Mutating a nanobody against a STAS/SEC14 domain-containing protein

The target is a STAS/SEC14 domain-containing protein from Chloroflexota.

Target sequence: MVIRPLEIQNAYATYDETTRIVHVTYRGSLDSEVSSAVYEWLNRLIEMVGAEAIFGQIWDFRNVDQFMPDNLQDARKNSRIMNLKQNTGRFPVAMIVKDYYQEEILRGPMKNVPENTRKAIVHSTKDGLAFLQRWHIDNAPESE

Starting nanobody, numbered sequentially along the chain: EVQLVESGGGLVQAGGSLRLSCVASGITLSGRPMAWYRQPPGNERDWVATILEDVTTYADSVKGRFTVSRDNAKNTLYLQMNSLEPEDTATYYCWDYMRKIWGQGTLVTVSS

Folding the sequences together gives this model.
Amino acid sequence: MVIRPLEIQNAYATYDETTRIVHVTYRGSLDSEVSSAVYEWLNRLIEMVGAEAIFGQIWDFRNVDQFMPDNLQDARKNSRIMNLKQNTGRFPVAMIVKDYYQEEILRGPMKNVPENTRKAIVHSTKDGLAFLQRWHIDNAPESE
Amino acid sequence: EVQLVESGGGLVQAGGSLRLSCVASGITLSGRPMAWYRQPPGNERDWVATILEDVTTYADSVKGRFTVSRDNAKNTLYLQMNSLEPEDTATYYCWDYMRKIWGQGTLVTVSS
Repeated sequence: MVIRPLEIQNAYATYDETTRIVHVTYRGSLDSEVSSAVYEWLNRLIEMVGAEAIFGQIWDFRNVDQFMPDNLQDARKNSRIMNLKQNTGRFPVAMIVKDYYQEEILRGPMKNVPENTRKAIVHSTKDGLAFLQRWHIDNAPESE
Repeated sequence: EVQLVESGGGLVQAGGSLRLSCVASGITLSGRPMAWYRQPPGNERDWVATILEDVTTYADSVKGRFTVSRDNAKNTLYLQMNSLEPEDTATYYCWDYMRKIWGQGTLVTVSS
């Protein structure tokens, strides 16, 4: 592995060097400390491999029991900081949710993202992978 | 160095079948995001199919007739083309999304 996975009580993050997909899985209580640890790991990964080495990201929220009140604000702050540093517009992100409640919590941050077509909320890993593929099809280079 | 080499093209009658191969070297294809594109004579390249891990997607014009697969032991990507139509005539290319490289292409001609 180019980078060790992040393994903490409420999060697991890994980079699959074959598919070039970042997998983030949250579980239990999702608070700002957990999401900051994940974003710190992500920033280091992108610094190591470059944004163009990432095909996309799958973020799995299905096992999150509780979104802590300040987490959404901190996640938006961390995403903004990462976008300024890492040119993250070069890859798509799929967020996997189990229900409408999770979808509504996550959809609020997405409404303020300049390129909404880069991020999607989906209901399964398979649908997440299909979204990543579709994004690349829609943003593939023209004929050379 | 990374190379993609397509083969299996040729002349086939409408309604016929062909299987195209794309052999990769310098990369491992297992799980890797790959695609097939085609370029009809005098036209732009069109997307045909994509595979990522075990998830495949197809252009509407080929859905149900074409199948993408890969053989990890042979490091080879396949495109099985059935019920071919004259409109499928094109040079077919495999595409590596991560390295952004094309193969040299293999010509498929479907006669009426």

All structures and binding effects here are computed predictions, not experimental findings.

1. Problem: The binder's CDR3 Tyr97 rests against target Phe55 and His136. Does Tyr97His make the association less stable? Solution: Yes, predicted stability falls, and the starting design remains the template. No reliable binding pose emerges. The smaller, more polar histidine probably covers these two rings less well.

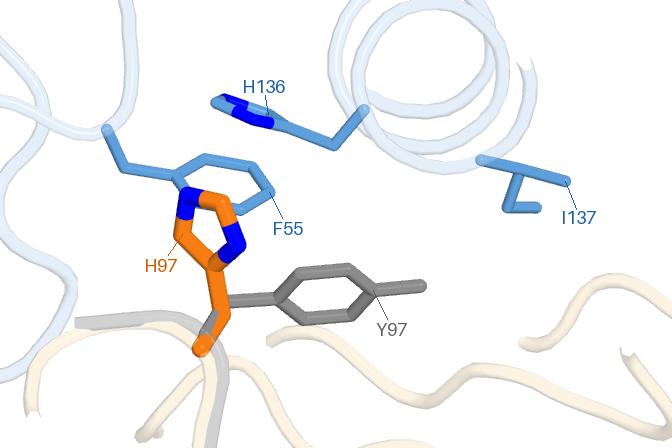
Tyr97His beside target Phe55, His136 and Ile137, with the old side chain gray, the new one orange and target residues blue. Here and below, any dashes link polar atoms that lie close in one sampled model; the description keeps to bonds found in a majority of the models.

2. Problem: Arg99, in CDR3, has no stable contact with the target. Would Arg99Glu strengthen the binder's grip? Solution: Yes, predicted binding strengthens, and this becomes the template. Glu99 just grazes target Arg20, while binder Val55 gains packing and Thr57 a hydrogen bond with target Gln133. A negative charge likely suits the neighborhood of Arg20 better than a positive one.

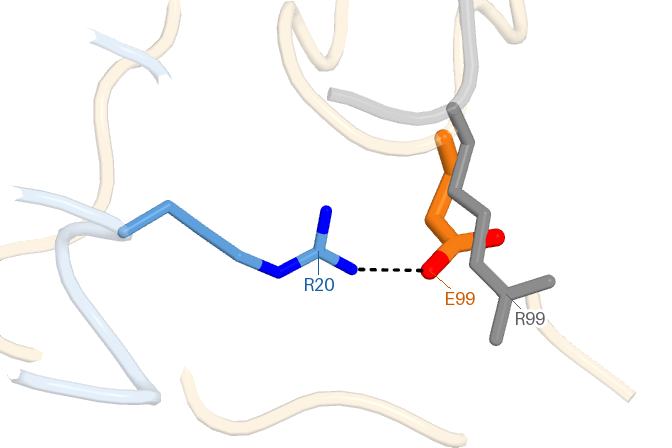
Arg99Glu with target Arg20.

3. Problem: CDR2 Thr57 hydrogen-bonds to target Gln133. Rate Thr57Val as positive, negative or null for affinity. Solution: Positive, the prediction says, and the mutation is kept. Val57 lies against Ala130 and Gln133 on a target helix, though binder Val55 loses its packing with Gln133. Nonpolar coverage here seems worth more than the hydrogen bond.

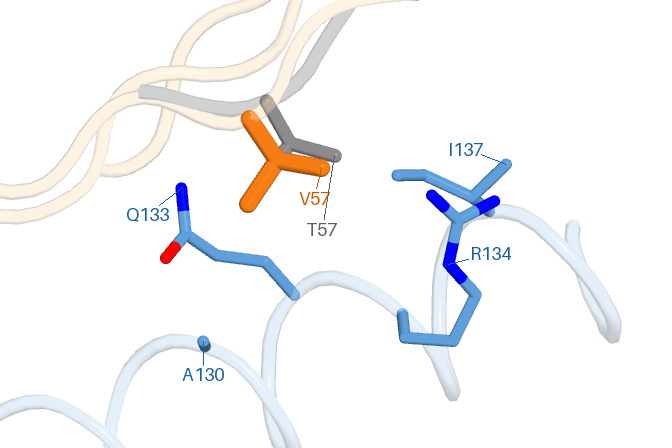
Thr57Val with target Ala130, Gln133, Arg134 and Ile137.

4. Problem: CDR1 Arg32 sits near the like charge of target Arg20. Does Arg32Asn destabilize the complex? Solution: Yes, the modelled association is far less stable, so the template stands. No dependable pose is found. Removing a repulsion might be expected to help, and the contacts do not explain the loss.

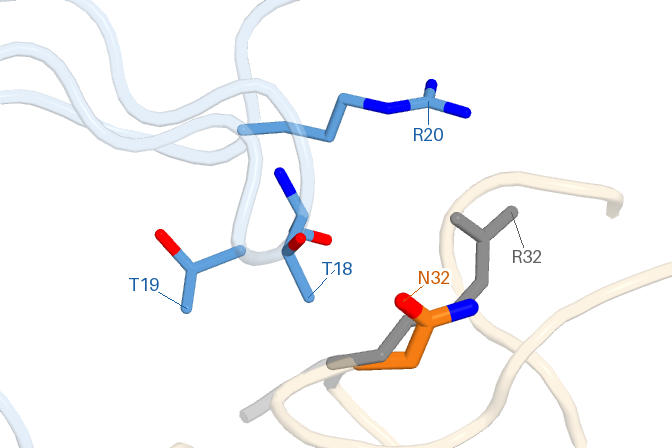
Arg32Asn with target Thr18, Thr19 and Arg20.

5. Problem: CDR1 Gly31 only brushes target Thr19. Would Gly31Asn tighten the grip? Solution: No, the predicted grip is much weaker, and glycine stays. Asn31 makes the same faint contact, binder Leu52 gains target Thr19, and Glu99 forms a salt bridge with target Arg20. These gains cannot explain the result; perhaps the loop needs glycine's backbone freedom.

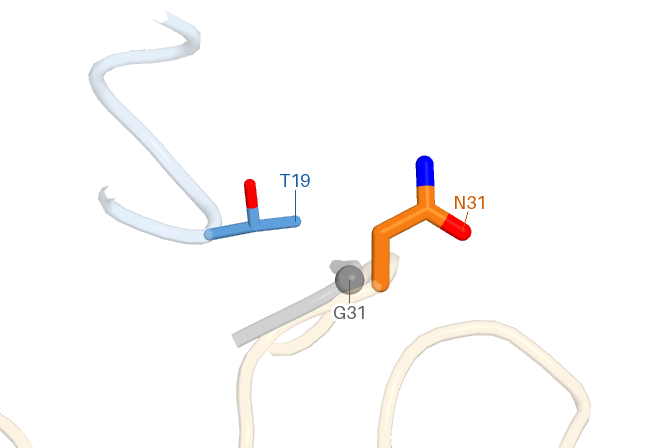
Gly31Asn with target Thr19.

6. Problem: CDR1 Pro33 nestles against the target's loop residues Thr19 and Phe55. Is Pro33Asn positive, negative or null for affinity? Solution: Strongly negative in the model, and it is dropped. The binder has no convincing placement. Proline probably supplies both a compact nonpolar surface and a rigid backbone, which asparagine lacks.

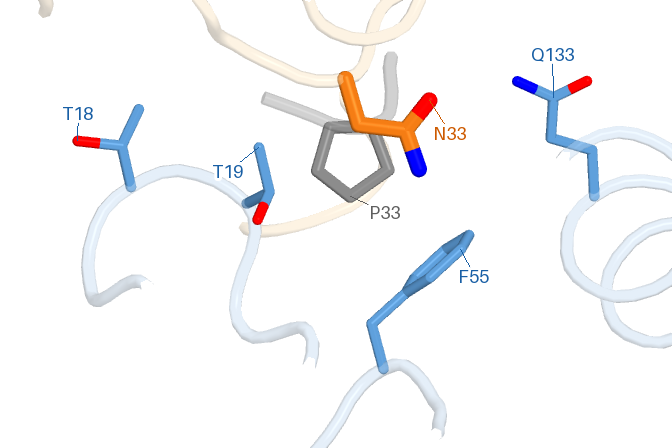
Pro33Asn with target Thr18, Thr19, Phe55 and Gln133.

7. Problem: CDR2 Glu53 lies against target Thr19 and Leu129. Does Glu53His make the association less stable? Solution: Yes, computed stability drops sharply, leaving the template unchanged. His53 keeps Thr19 but loses Leu129, while binder Leu52 picks up Thr19. A rigid, polar ring may fit here less well than a flexible chain.

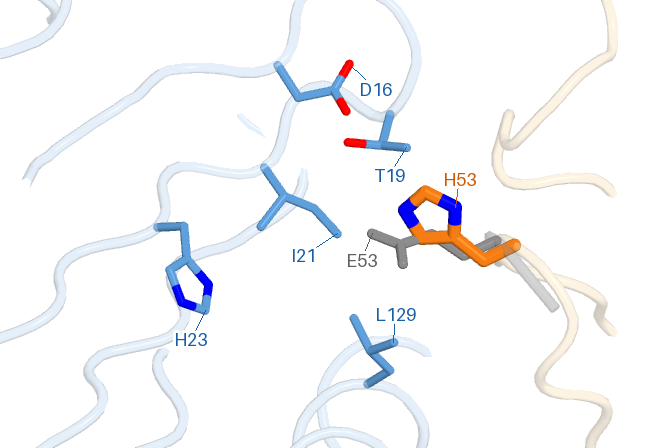
Glu53His with target Asp16, Thr19, Ile21, His23 and Leu129.

8. Problem: CDR3 Met98 contacts target Arg20, Ala53 and Phe55. Would Met98Leu strengthen the binder's hold? Solution: Yes, predicted binding improves, giving a new template. Leu98 keeps Arg20 and Phe55, trades Ala53 for Thr19, and adds a backbone hydrogen bond with Arg20. Elsewhere, binder Leu52 meets target Thr19, Trp95 meets target Pro141, and Glu53 nears the like-charged target Asp16. Leucine's compact branch plausibly seats CDR3 more snugly.

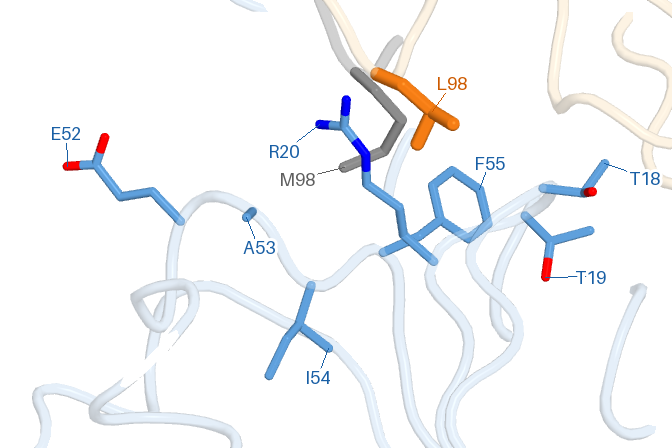
Met98Leu with target Thr19, Arg20, Ala53 and Phe55 among its neighbors.

9. Problem: CDR2 Leu52 touches target Thr19, Ile21, Phe55, Leu129 and Gln133. Rate Leu52Phe for affinity. Solution: The prediction is strongly negative, so leucine stays. No trustworthy pose results. Leucine appears to fill this largely nonpolar pocket already, leaving too little room for an aromatic ring.

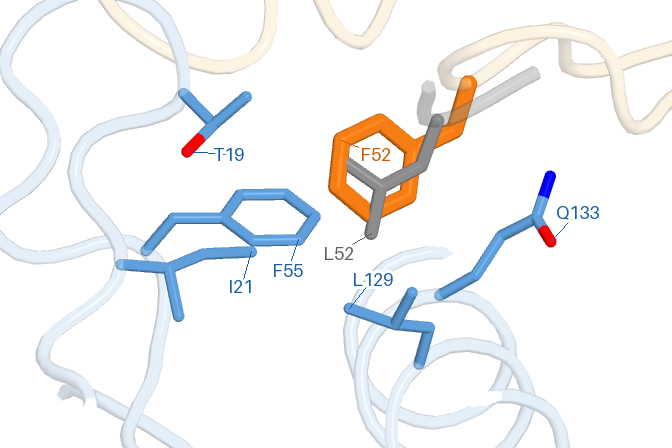
Leu52Phe with target Thr19, Ile21, Phe55, Leu129 and Gln133.

10. Problem: The binder's CDR2 Val55 leans on target Leu129 and Ala130, and forms a backbone hydrogen bond with Gln133. Does Val55Arg destabilize the association? Solution: Yes, predicted stability falls steeply, and the mutation is discarded. The model cannot settle on a pose. A long, positive side chain likely suits neither this nonpolar patch nor the nearby target Lys126.

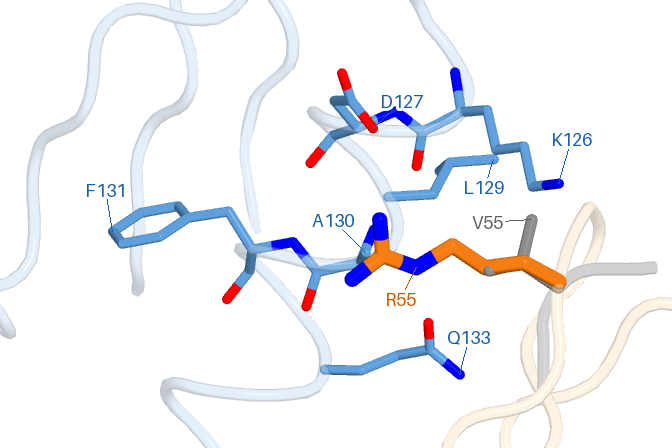
Val55Arg, laid onto the earlier design's pose, with target Lys126, Leu129, Ala130 and Gln133 among its neighbors.

11. Problem: CDR2 Val57 now rests on target Gln133. Would Val57Leu strengthen the grip? Solution: Yes, modelled binding strengthens, and this becomes the template. Leu57 holds Gln133, and binder Val55 reaches target Lys126. However, binder Thr50 loses its backbone hydrogen bond with Gln133 and its contact with target Ile137, and Glu53 leaves target Thr19. The larger nonpolar group may cover the helix better, but these mixed changes give no clear explanation.

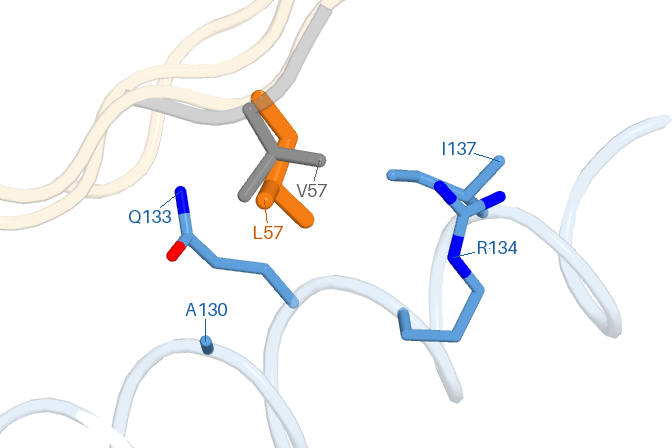
Val57Leu with target Ala130, Gln133, Arg134 and Ile137.

12. Problem: CDR1 Thr28 makes no lasting target contact. Is Thr28Ala positive, negative or null for affinity? Solution: Null, most likely, by the prediction, and the template keeps threonine. Ala28 is equally out of reach, so there is presumably little to gain or lose.

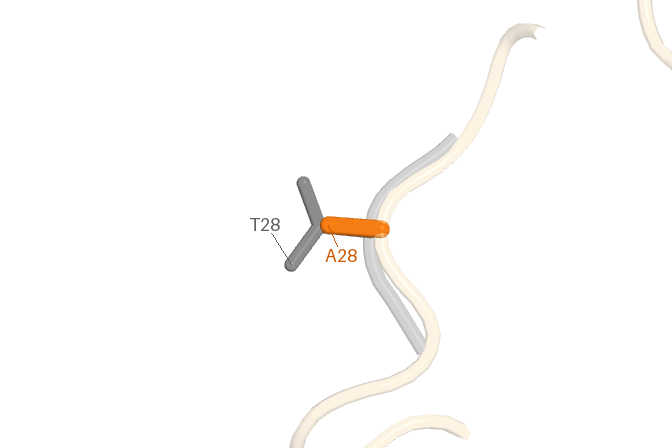
Thr28Ala, with no target residue close enough to be drawn.

13. Problem: In the current template, CDR2 Glu53 sits near the like charge of target Asp16. Does Glu53Leu make the association less stable? Solution: No, predicted stability is about the same, and glutamate stays. Leu53 removes the repulsion and contacts target Thr19 and Leu129, but binder Val55 loses target Lys126. These effects may cancel. Alongside Glu53His, this suggests that shape matters more here than charge.

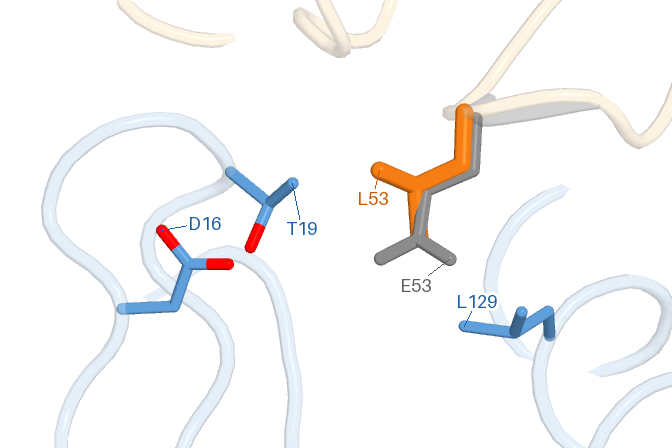
Glu53Leu with target Asp16, Thr19 and Leu129.

14. Problem: CDR3 Leu98 touches target Thr19, Arg20 and Phe55, with a backbone hydrogen bond to Arg20. Would Leu98Tyr tighten the binder's hold? Solution: No, the computed grip weakens greatly, so leucine is retained. Tyr98 keeps that packing, adds target Thr18, and hydrogen-bonds to the backbone of Thr18, Thr19 and Arg20. Binder Glu53 gains target Thr19 and Leu57 gains target Ala130. Yet the template's salt bridge between Glu99 and target Arg20 disappears. The bulky ring may displace CDR3 at a cost the added contacts cannot repay.

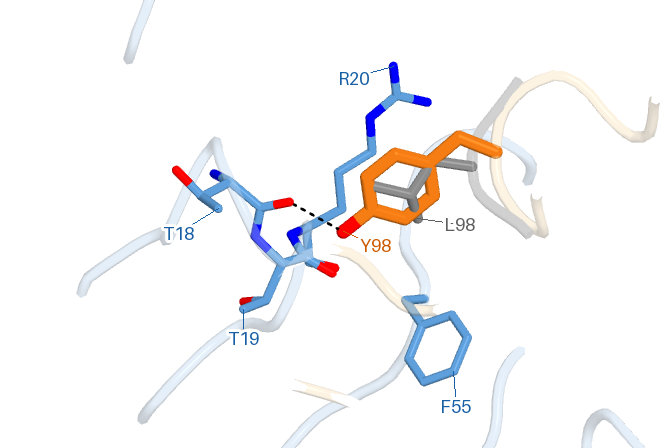
Leu98Tyr with target Thr18, Thr19, Arg20 and Phe55.

15. Problem: CDR1 Pro33 now contacts only target Phe55. Rate Pro33Tyr for affinity. Solution: Negative, the model predicts, and the template stands. Tyr33 spans target Phe55, Gln133 and His136. Binder Thr50 swaps packing for a hydrogen bond with Gln133 and regains target Ile137, while Glu53 reaches target Leu129. Framework Trp47 loses target Arg134, and Arg32 moves away from target Arg20. Since asparagine also does worse, proline's shape or rigidity probably matters more than extra reach.

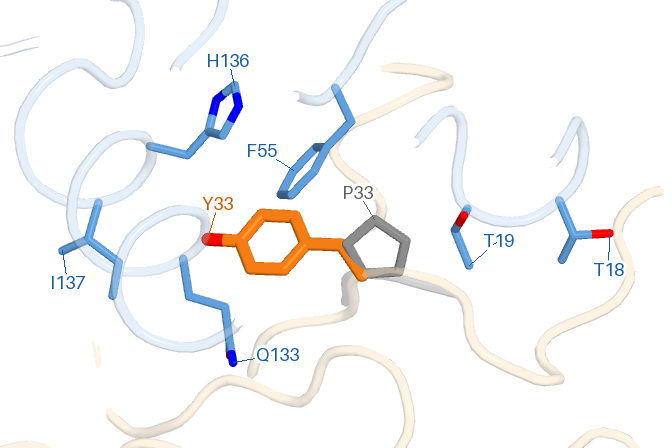
Pro33Tyr with target Phe55, Gln133 and His136 among its neighbors.

The best design comes from trial 11 and carries Thr57Leu/Met98Leu/Arg99Glu. It is predicted to bind far better than the start, with a confidently modelled interface.

Final sequence: EVQLVESGGGLVQAGGSLRLSCVASGITLSGRPMAWYRQPPGNERDWVATILEDVTLYADSVKGRFTVSRDNAKNTLYLQMNSLEPEDTATYYCWDYLEKIWGQGTLVTVSS

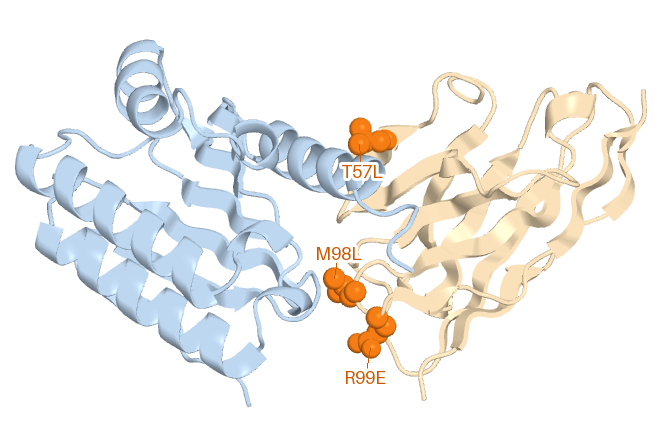
The final complex, with the target pale blue, the binder pale orange and side chains that differ from the start as orange spheres.

The predictions favor a binder that covers two adjoining target surfaces with closely fitting, mostly nonpolar side chains. Along the helix from Lys126 to Ile137, they favor valine at binder position 55 and leucine at 57, with Thr50 and Trp47 completing the contact. Binder Leu52 bridges this helix and target Thr19, Ile21 and Phe55. Around target Thr19, Arg20 and Phe55, they favor proline at binder position 33 and leucine at 98, with tyrosine at 97 reaching target His136 and glutamate at 99 pairing with Arg20.

The predictions disfavor aromatic bulk at binder positions 33, 52 and 98, histidine at 53 or 97, arginine at 55, and asparagine at 31, 32 or 33. Alanine at 28 and leucine at 53 appear tolerated. Neither adding contacts nor removing a like-charge pair is enough to ensure better predicted binding.